User: The target is a bacterial glycolate utilization protein.

Target sequence: MITIDDARRVIAAGEARANEIGVPVNIAVLDAGAHLKAFSRMDGAVLGSIDLAMGKARTAVLFQTTSEAVWEYCKPGAPAHGLELSNGGLTPFAGGISLFARDGTVIGAVGVSGGAVPQDLEIAQAAAASVA

Starting antibody Fv, numbered sequentially along each chain: VH: EVQLVQSGAEVKKPGESLKISCKGSGYSKYYYFIGWVRQMPGKGLEWMGIINPYNGYIRYSPSFQGQVTISADKSITTAYLQWSSLKASDTAMYYCARAKKYDRFILDYWGQGTLVTVSS VL: DIVMTQTPLSSPVTLGQPASISCRSSQSLLHAEIMQYLSWLQQRPGQPPRLLIYKAIFRFSGVPDRFSGSGAGTDFTLKISRVEAEDVGVYYCMQSLSQTLTFGGGTKVEIK

Folding the sequences together gives this model.
Amino acid sequence: MITIDDARRVIAAGEARANEIGVPVNIAVLDAGAHLKAFSRMDGAVLGSIDLAMGKARTAVLFQTTSEAVWEYCKPGAPAHGLELSNGGLTPFAGGISLFARDGTVIGAVGVSGGAVPQDLEIAQAAAASVA
Amino acid sequence: EVQLVQSGAEVKKPGESLKISCKGSGYSKYYYFIGWVRQMPGKGLEWMGIINPYNGYIRYSPSFQGQVTISADKSITTAYLQWSSLKASDTAMYYCARAKKYDRFILDYWGQGTLVTVSS
Amino acid sequence: DIVMTQTPLSSPVTLGQPASISCRSSQSLLHAEIMQYLSWLQQRPGQPPRLLIYKAIFRFSGVPDRFSGSGAGTDFTLKISRVEAEDVGVYYCMQSLSQTLTFGGGTKVEIK
Repeated sequence: MITIDDARRVIAAGEARANEIGVPVNIAVLDAGAHLKAFSRMDGAVLGSIDLAMGKARTAVLFQTTSEAVWEYCKPGAPAHGLELSNGGLTPFAGGISLFARDGTVIGAVGVSGGAVPQDLEIAQAAAASVA
Repeated sequence: EVQLVQSGAEVKKPGESLKISCKGSGYSKYYYFIGWVRQMPGKGLEWMGIINPYNGYIRYSPSFQGQVTISADKSITTAYLQWSSLKASDTAMYYCARAKKYDRFILDYWGQGTLVTVSS
Repeated sequence: DIVMTQTPLSSPVTLGQPASISCRSSQSLLHAEIMQYLSWLQQRPGQPPRLLIYKAIFRFSGVPDRFSGSGAGTDFTLKISRVEAEDVGVYYCMQSLSQTLTFGGGTKVEIK
């Protein structure tokens, strides 16, 4: 289970990378039960991305992977096309990353939204790297 | 463009030490580990272990625990495989591969291989 | 550890004909109800391995569509719909569900 201290480190690492590349974002940290643990709305971040940041993190933790990996199953022609309509709606594109303890158990997830999808991913990767 | 570039072939005698390298480039190092795989002459693939070059976390295959040392230099995104005392049975091709940390270590991009020959 | 068993050991195939390679795992490779952590690798003569198929069914970037993966649980298949000369080599399955990655013993595809 992710601690508040871990969640603060994740957010700080994400904000640092966002500032380095000049992209204000929303950063959501969820626990292993997909409940909100911490959130940062950087000044200038797009309001529509508040829900997307949480949705990306939720999508990642519910499937214990990345939000991008879930898209492989949702896309037209894929084995689970329509999956994105489940769970109250999923956000299956890059920017959500499950967080793992050293023993490989899922302790939460981070979600980033506010820039272009590759920028969101870069920021999410930096944030996720702060947790062992 | 994703690249894994390994150090060159080595010819050694039994008892000598050796350290070979694998340098990754063209991708975010925060998202990936480097894995090492051995292929003995005429044989299949054997996973040796993985390392997170960012924080130094290492996991060895049980078969290789205590037989080799895996290490990394995060400043240059380079992983190393090291023997303190080579044996003739260490003669093999050694590959590094990029392992997807957040997608259960799928090995997607592979280095060109380093041939290690140990003979008297 | 999860044991990976491949059949056949060797698959001589006439050029332009299909090839089929089987991989069986000692445990289910299913994760989170939908993901099968089985990869297929190709190793051409004198070359490093390359990823063909990941998560049982998805082709990796740059892999021709004549390669397809199928299967679930413990039984998986790689198919080459129409074998070309460049497809000669050894094919390995690999599981990454567990924290100890393991490979099948390999299947040699050759032109007869």

Advisor: All structures and effects on binding here are computed estimates, plausible but unmeasured.

User: What does VH Y31N + VL E33G do?

Advisor: The design ranks higher and becomes the running best. VH Tyr31 lies against target Thr66, Ile97 and Gln125; the smaller Asn keeps only Gln125 but hydrogen-bonds to it, as suits two amides. VL position 33 has no lasting contact either way. Hydrogen bonds also appear from VH Tyr57 to the target's Arg102 backbone and from VL His31 to target Gln64. Neither swap can take sole credit.

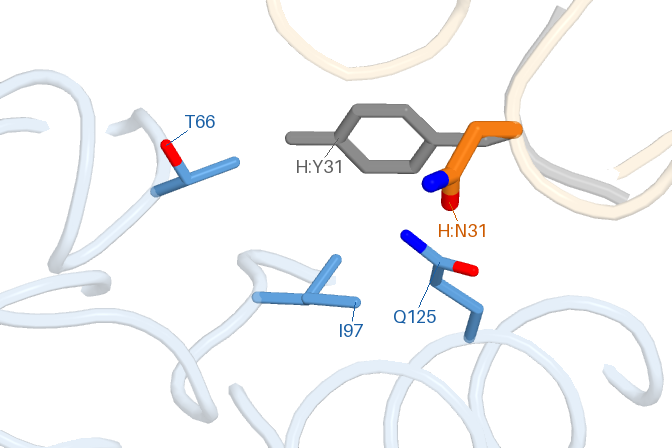
VH Y31N beside target Thr66, Ile97 and Gln125, with the old side chain gray, the new one orange and target residues blue. The close-ups each come from a single predicted structure, whose polar contacts are dashed; some don't hold up in repeat predictions, and the text doesn't count them.

User: And VH Y102K + VL Y54D?

Advisor: This is expected to be a much weaker binder. VH Tyr102 covers target Ile97, Phe100 and Ala128, while VL Tyr54 hydrogen-bonds to target Glu72. The variant cannot be placed reliably, but Lys probably suits that hydrophobic patch poorly, and Asp may repel the glutamate.

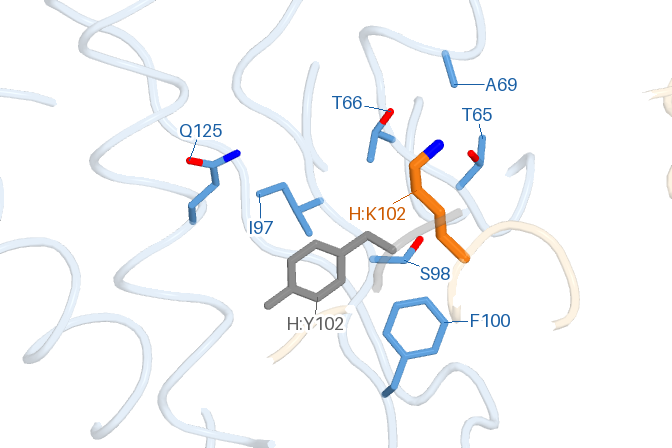
VH Y102K with target residues including Thr66, Ile97 and Phe100.

User: What about VH Y30S + VH Y57N?

Advisor: The predicted effect is neutral, so the running best stays. VH Ser30 gives up tyrosine's contacts with target Gln125, Ala126 and Ala129. VH Asn57 hydrogen-bonds to the side chain of target Arg102 instead of its backbone. Either both rings are dispensable or the changes offset each other.

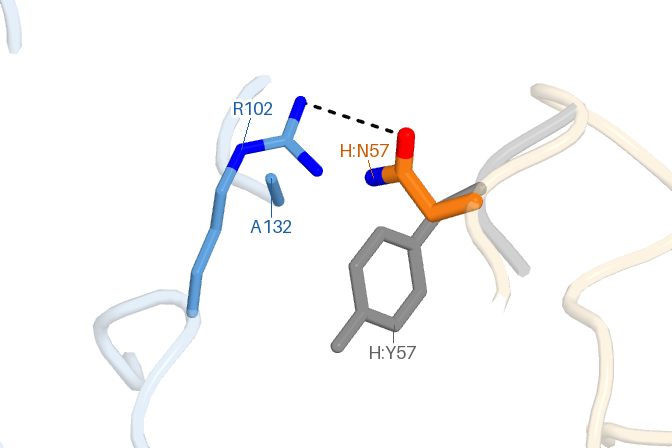
VH Y57N near target Arg102 and Ala132.

User: How does VL M35F + VL S98Q fare?

Advisor: It is inferior by the score. VL Phe35 keeps methionine's contacts with target Phe63, Thr65 and Tyr73 and adds Val70, while VL position 98 still makes no stable contact. A rigid ring may fit less comfortably than flexible Met, but the contacts do not explain the decline.

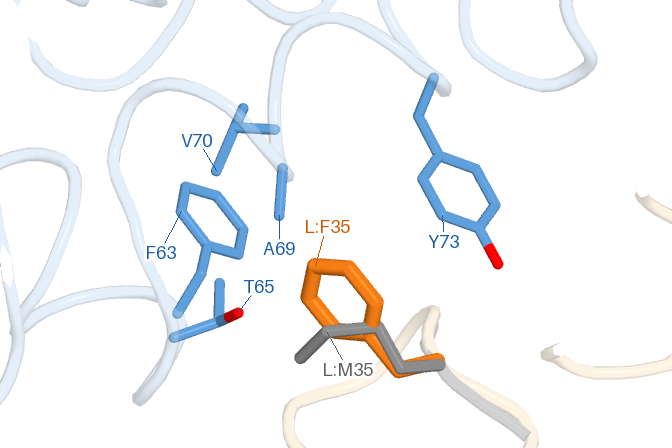
VL M35F among target Phe63, Thr65, Ala69, Val70 and Tyr73.

User: What comes of VH Y54H + VL F58G?

Advisor: The design ranks far lower, with no trustworthy placement on the target. VH Tyr54 rests on target Ala129, and VL Phe58 on target Glu72 and Tyr73. His is smaller and Gly has no side chain, so lost packing at either site could be responsible.

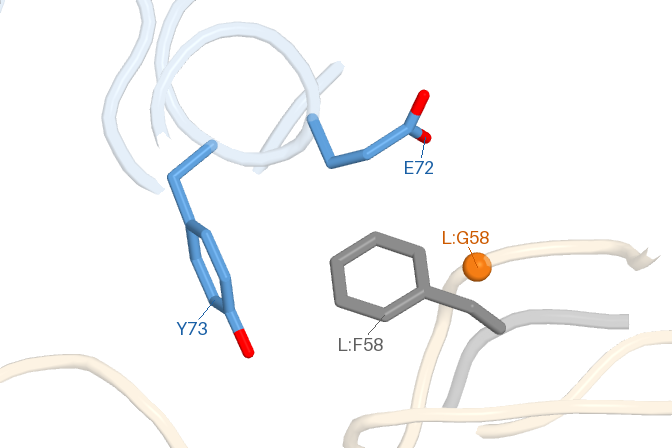
VL F58G beside target Glu72 and Tyr73.

User: And VH K101Y + VL I34W?

Advisor: The modelled interface deteriorates. VH Lys101 only grazes the target's C-terminal end, whereas Tyr packs against target Phe100 and hydrogen-bonds to its backbone. Meanwhile VH Tyr102 loses that same phenylalanine, suggesting competition between the rings. VL Trp34 touches target Phe63 and Tyr73, as Ile does, so its bulk brings no new partner.

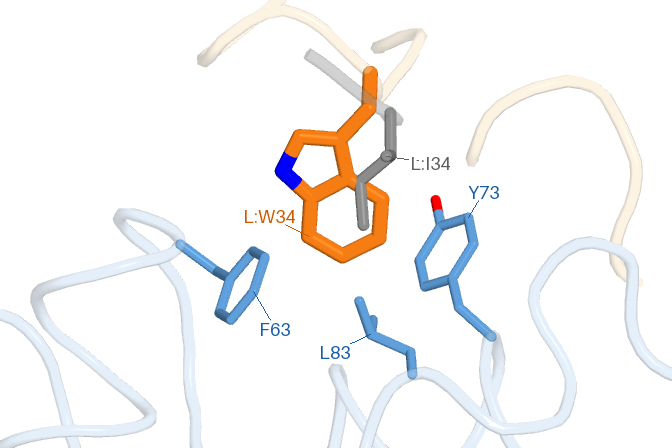
VL I34W with target Phe63, Tyr73 and Leu83.

User: What does VH I106G do alone?

Advisor: The predicted effect is positive, and the swap is kept. Neither residue holds a target contact. Elsewhere, VH Asp103 no longer sits close to the like-charged target Glu72, and VL Met35 loses target Phe63. Glycine may let CDR-H3 settle differently.

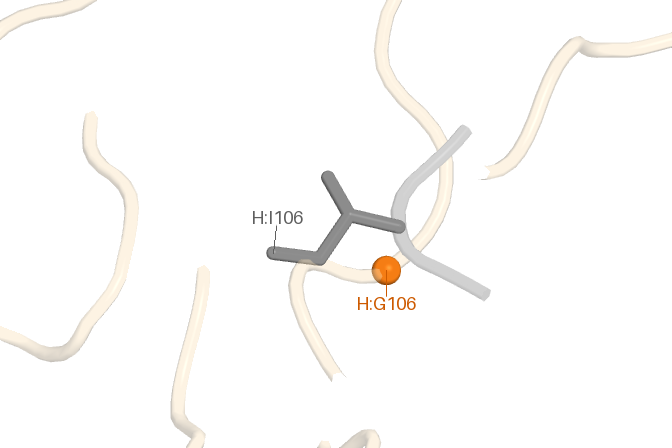
VH I106G, with no target residue close enough to draw.

User: And VL L97V?

Advisor: The result is superior by the score and becomes the running best. Neither side chain engages the target steadily, so the effect is probably indirect. VL Ala32 gains contact with target Gln64, and VL His31 shifts its hydrogen bond to that residue's backbone, although VH Asp103 is near target Glu72 again.

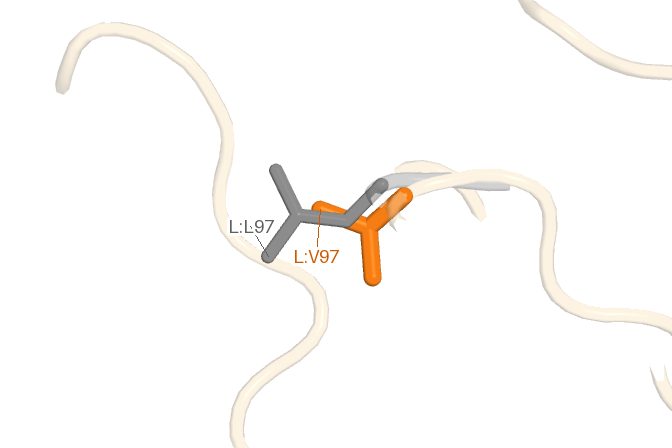
VL L97V, with no target residue within drawing range.

User: How about VH K101N + VL Y54N?

Advisor: The predicted effect is strongly negative. VL Asn54 loses tyrosine's hydrogen bond and packing with target Glu72, presumably for lack of reach. VH Asn101 brushes target Ile97 instead of Ala132. VH Tyr102 also loses target Phe100 and Ala128, and VH Asn31 its bond to target Gln125. Either swap could be the cause.

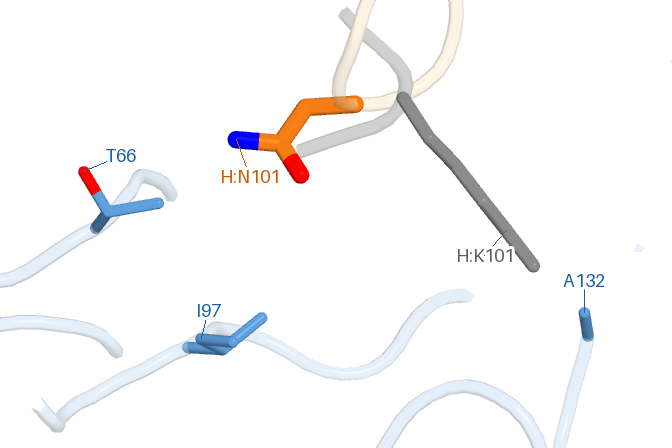
VH K101N near target Thr66, Ile97 and Ala132.

User: What happens with VH D103T + VL M35E?

Advisor: This step ranks much lower. VH Thr103 removes a negative charge near target Glu72 but only skims target Thr65. VL Glu35 keeps methionine's contacts with target Thr65 and Tyr73 and hydrogen-bonds to the former, yet burying a carboxylate there may be costly. VH Tyr102 also slips off target Phe100.

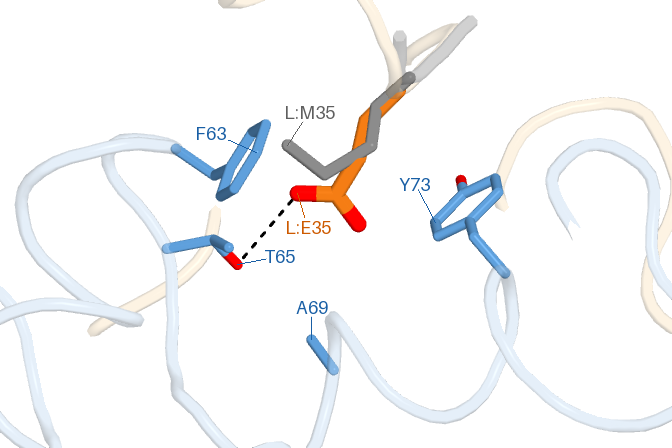
VL M35E among target Phe63, Thr65, Ala69 and Tyr73.

User: And VH R104L + VL F58S?

Advisor: It is far inferior by the score, and its binding geometry is uncertain. VH Arg104 has only a glancing contact with target Gly104, whereas VL Phe58 lies against target Glu72 and Tyr73. Losing that ring is a plausible cause, as with Gly earlier, though neither step isolates it.

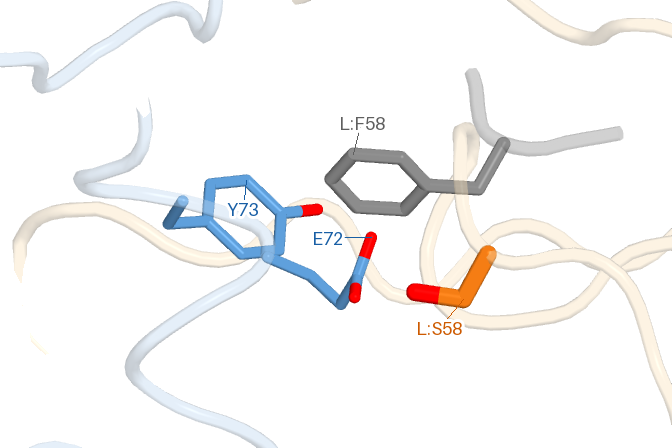
VL F58S beside target Glu72 and Tyr73.

User: What does VL Q99N change?

Advisor: The variant is expected to be a weaker binder. VL Gln99 hydrogen-bonds to the backbone of target Arg102. Asn, one methylene shorter, apparently cannot reach and merely grazes target Asp103. VL Ala32 also loses target Gln64.

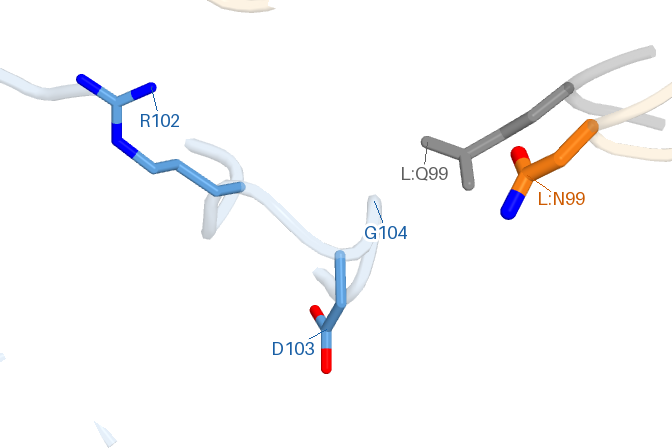
VL Q99N near target Arg102, Asp103 and Gly104.

User: How does VH Y57F + VH D103G turn out?

Advisor: The modelled interface deteriorates sharply. VH Phe57 still leans on target Arg102 but lacks the hydroxyl that bonds to its backbone. VH Gly103 has no lasting contact, and VH Tyr102 loses target Ala128. Again, removing the charge near target Glu72 brings no net gain in a paired swap; the Asp may help shape its loop.

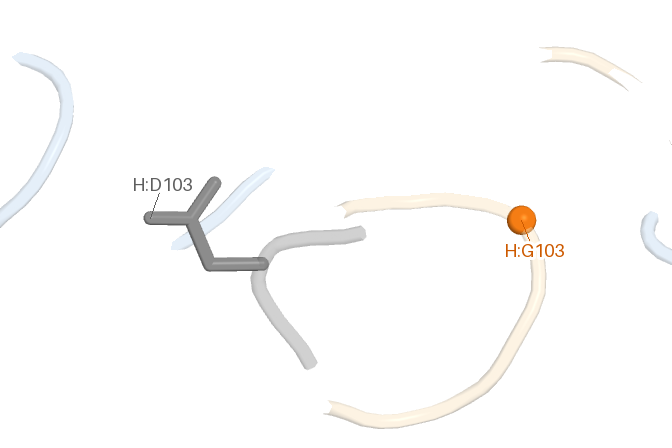
VH D103G, with the old binder laid onto the new pose and no target residue close enough to draw.

User: And VH N31A + VH K101M?

Advisor: It ranks about level and is not carried forward. VH Ala31 touches target Gln125 without the hydrogen bond, suggesting that bond is not essential. VH Met101 brushes target Phe100 rather than Ala132, and may stand in for lysine's long, flexible chain.

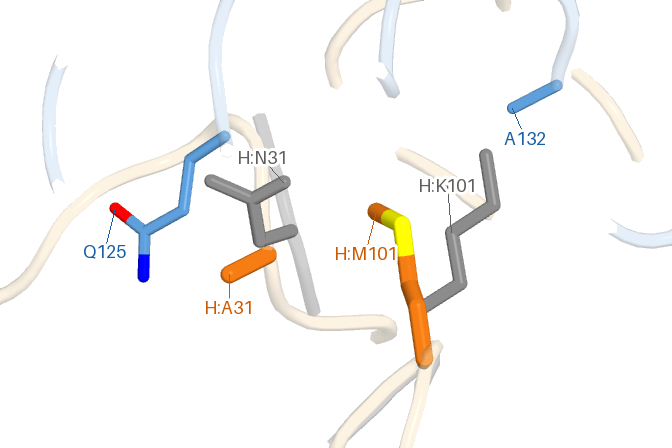
VH N31A + VH K101M with target Gln125 and Ala132.

User: What about VH K29I + VH K100P?

Advisor: This is expected to be a stronger binder, and both swaps join the running best. Neither position contacts the target consistently, before or after, so contacts offer no explanation. Altered loop shape or reduced positive charge might contribute.

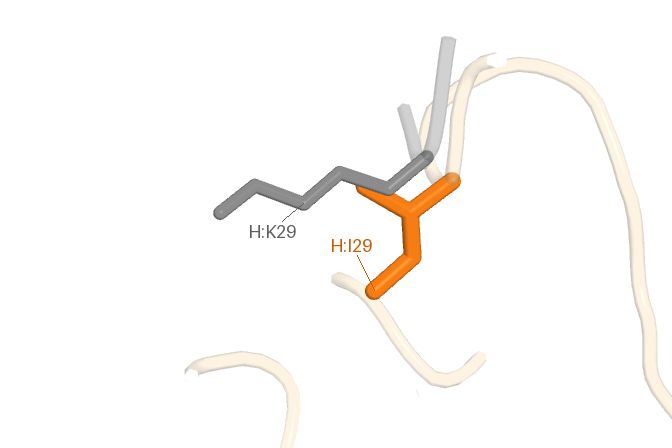
VH K29I, with no target residue near enough to show.

User: What does VH K101S do?

Advisor: It ranks far lower. VH Lys101 only skims target Phe100 and Ala132, and Ser still skims the former. However, VH Tyr102 trades target Phe100 and Ala128 for Thr66, and VH Asn31 loses its bond to target Gln125. A long, flexible chain may support the neighbouring ring, which would fit the paired steps with Met, Asn and Tyr here.

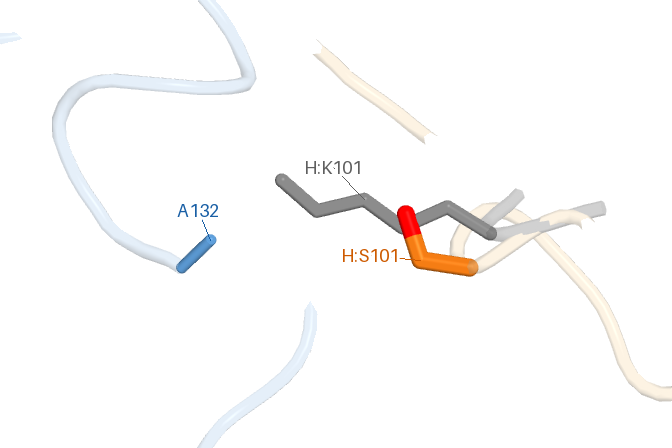
VH K101S near target Ala132.

User: And VH N31Y + VL A32L?

Advisor: The predicted effect is negative. VH Tyr31 touches target Gln125 without hydrogen-bonding. VL Leu32 keeps alanine's contacts with target Phe63 and Gln64, but VL His31 loses its hold on that glutamine, perhaps through crowding. The two swaps' effects cannot be separated.

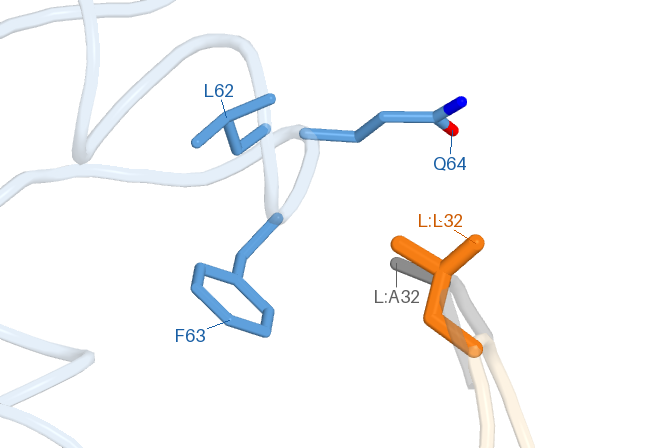
VL A32L beside target Leu62, Phe63 and Gln64.

User: Which design is best overall?

Advisor: The one carrying VH K29I + Y31N + K100P + I106G and VL E33G + L97V. It ranks far higher than the start, and its interface is predicted with confidence.

Its sequence: VH: EVQLVQSGAEVKKPGESLKISCKGSGYSIYNYFIGWVRQMPGKGLEWMGIINPYNGYIRYSPSFQGQVTISADKSITTAYLQWSSLKASDTAMYYCARAPKYDRFGLDYWGQGTLVTVSS VL: DIVMTQTPLSSPVTLGQPASISCRSSQSLLHAGIMQYLSWLQQRPGQPPRLLIYKAIFRFSGVPDRFSGSGAGTDFTLKISRVEAEDVGVYYCMQSVSQTLTFGGGTKVEIK

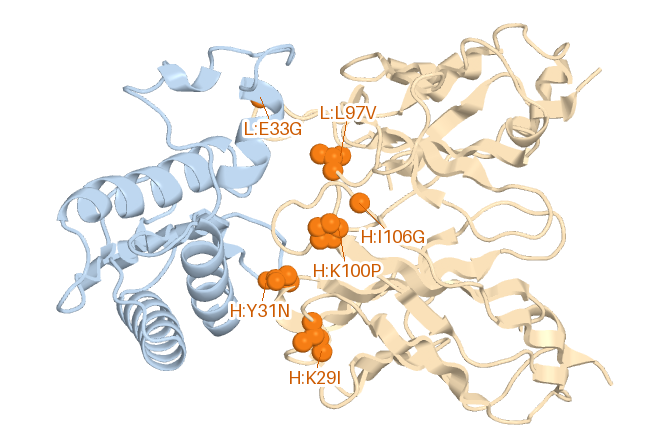
The final complex, with the target pale blue, the binder pale orange and side chains changed from the start as orange spheres.

User: What does this target want from a binder?

Advisor: The predictions favor covering two hydrophobic patches: target Ile97, Phe100 and Ala128 with aromatic VH Tyr102, and target Phe63 and Tyr73 with small VL Ala32 and aliphatic VL Ile34 and Met35. Target Glu72 takes a hydrogen bond from VL Tyr54, a salt bridge from VL Lys55 and packing from VL Phe58.

Around these, they favor a small residue at VH 31 facing target Gln125, a long flexible one at VH 101, Gln at VL 99, and probably VH Asp103, which hydrogen-bonds to target Thr65. Loop positions without direct contacts are worth varying, since most retained swaps lie there.

They disfavor shortening VH Lys101 or VL Gln99 and, judging from paired swaps, putting charge on either patch, enlarging the CDR-L1 contact residues or removing the rings beside target Glu72.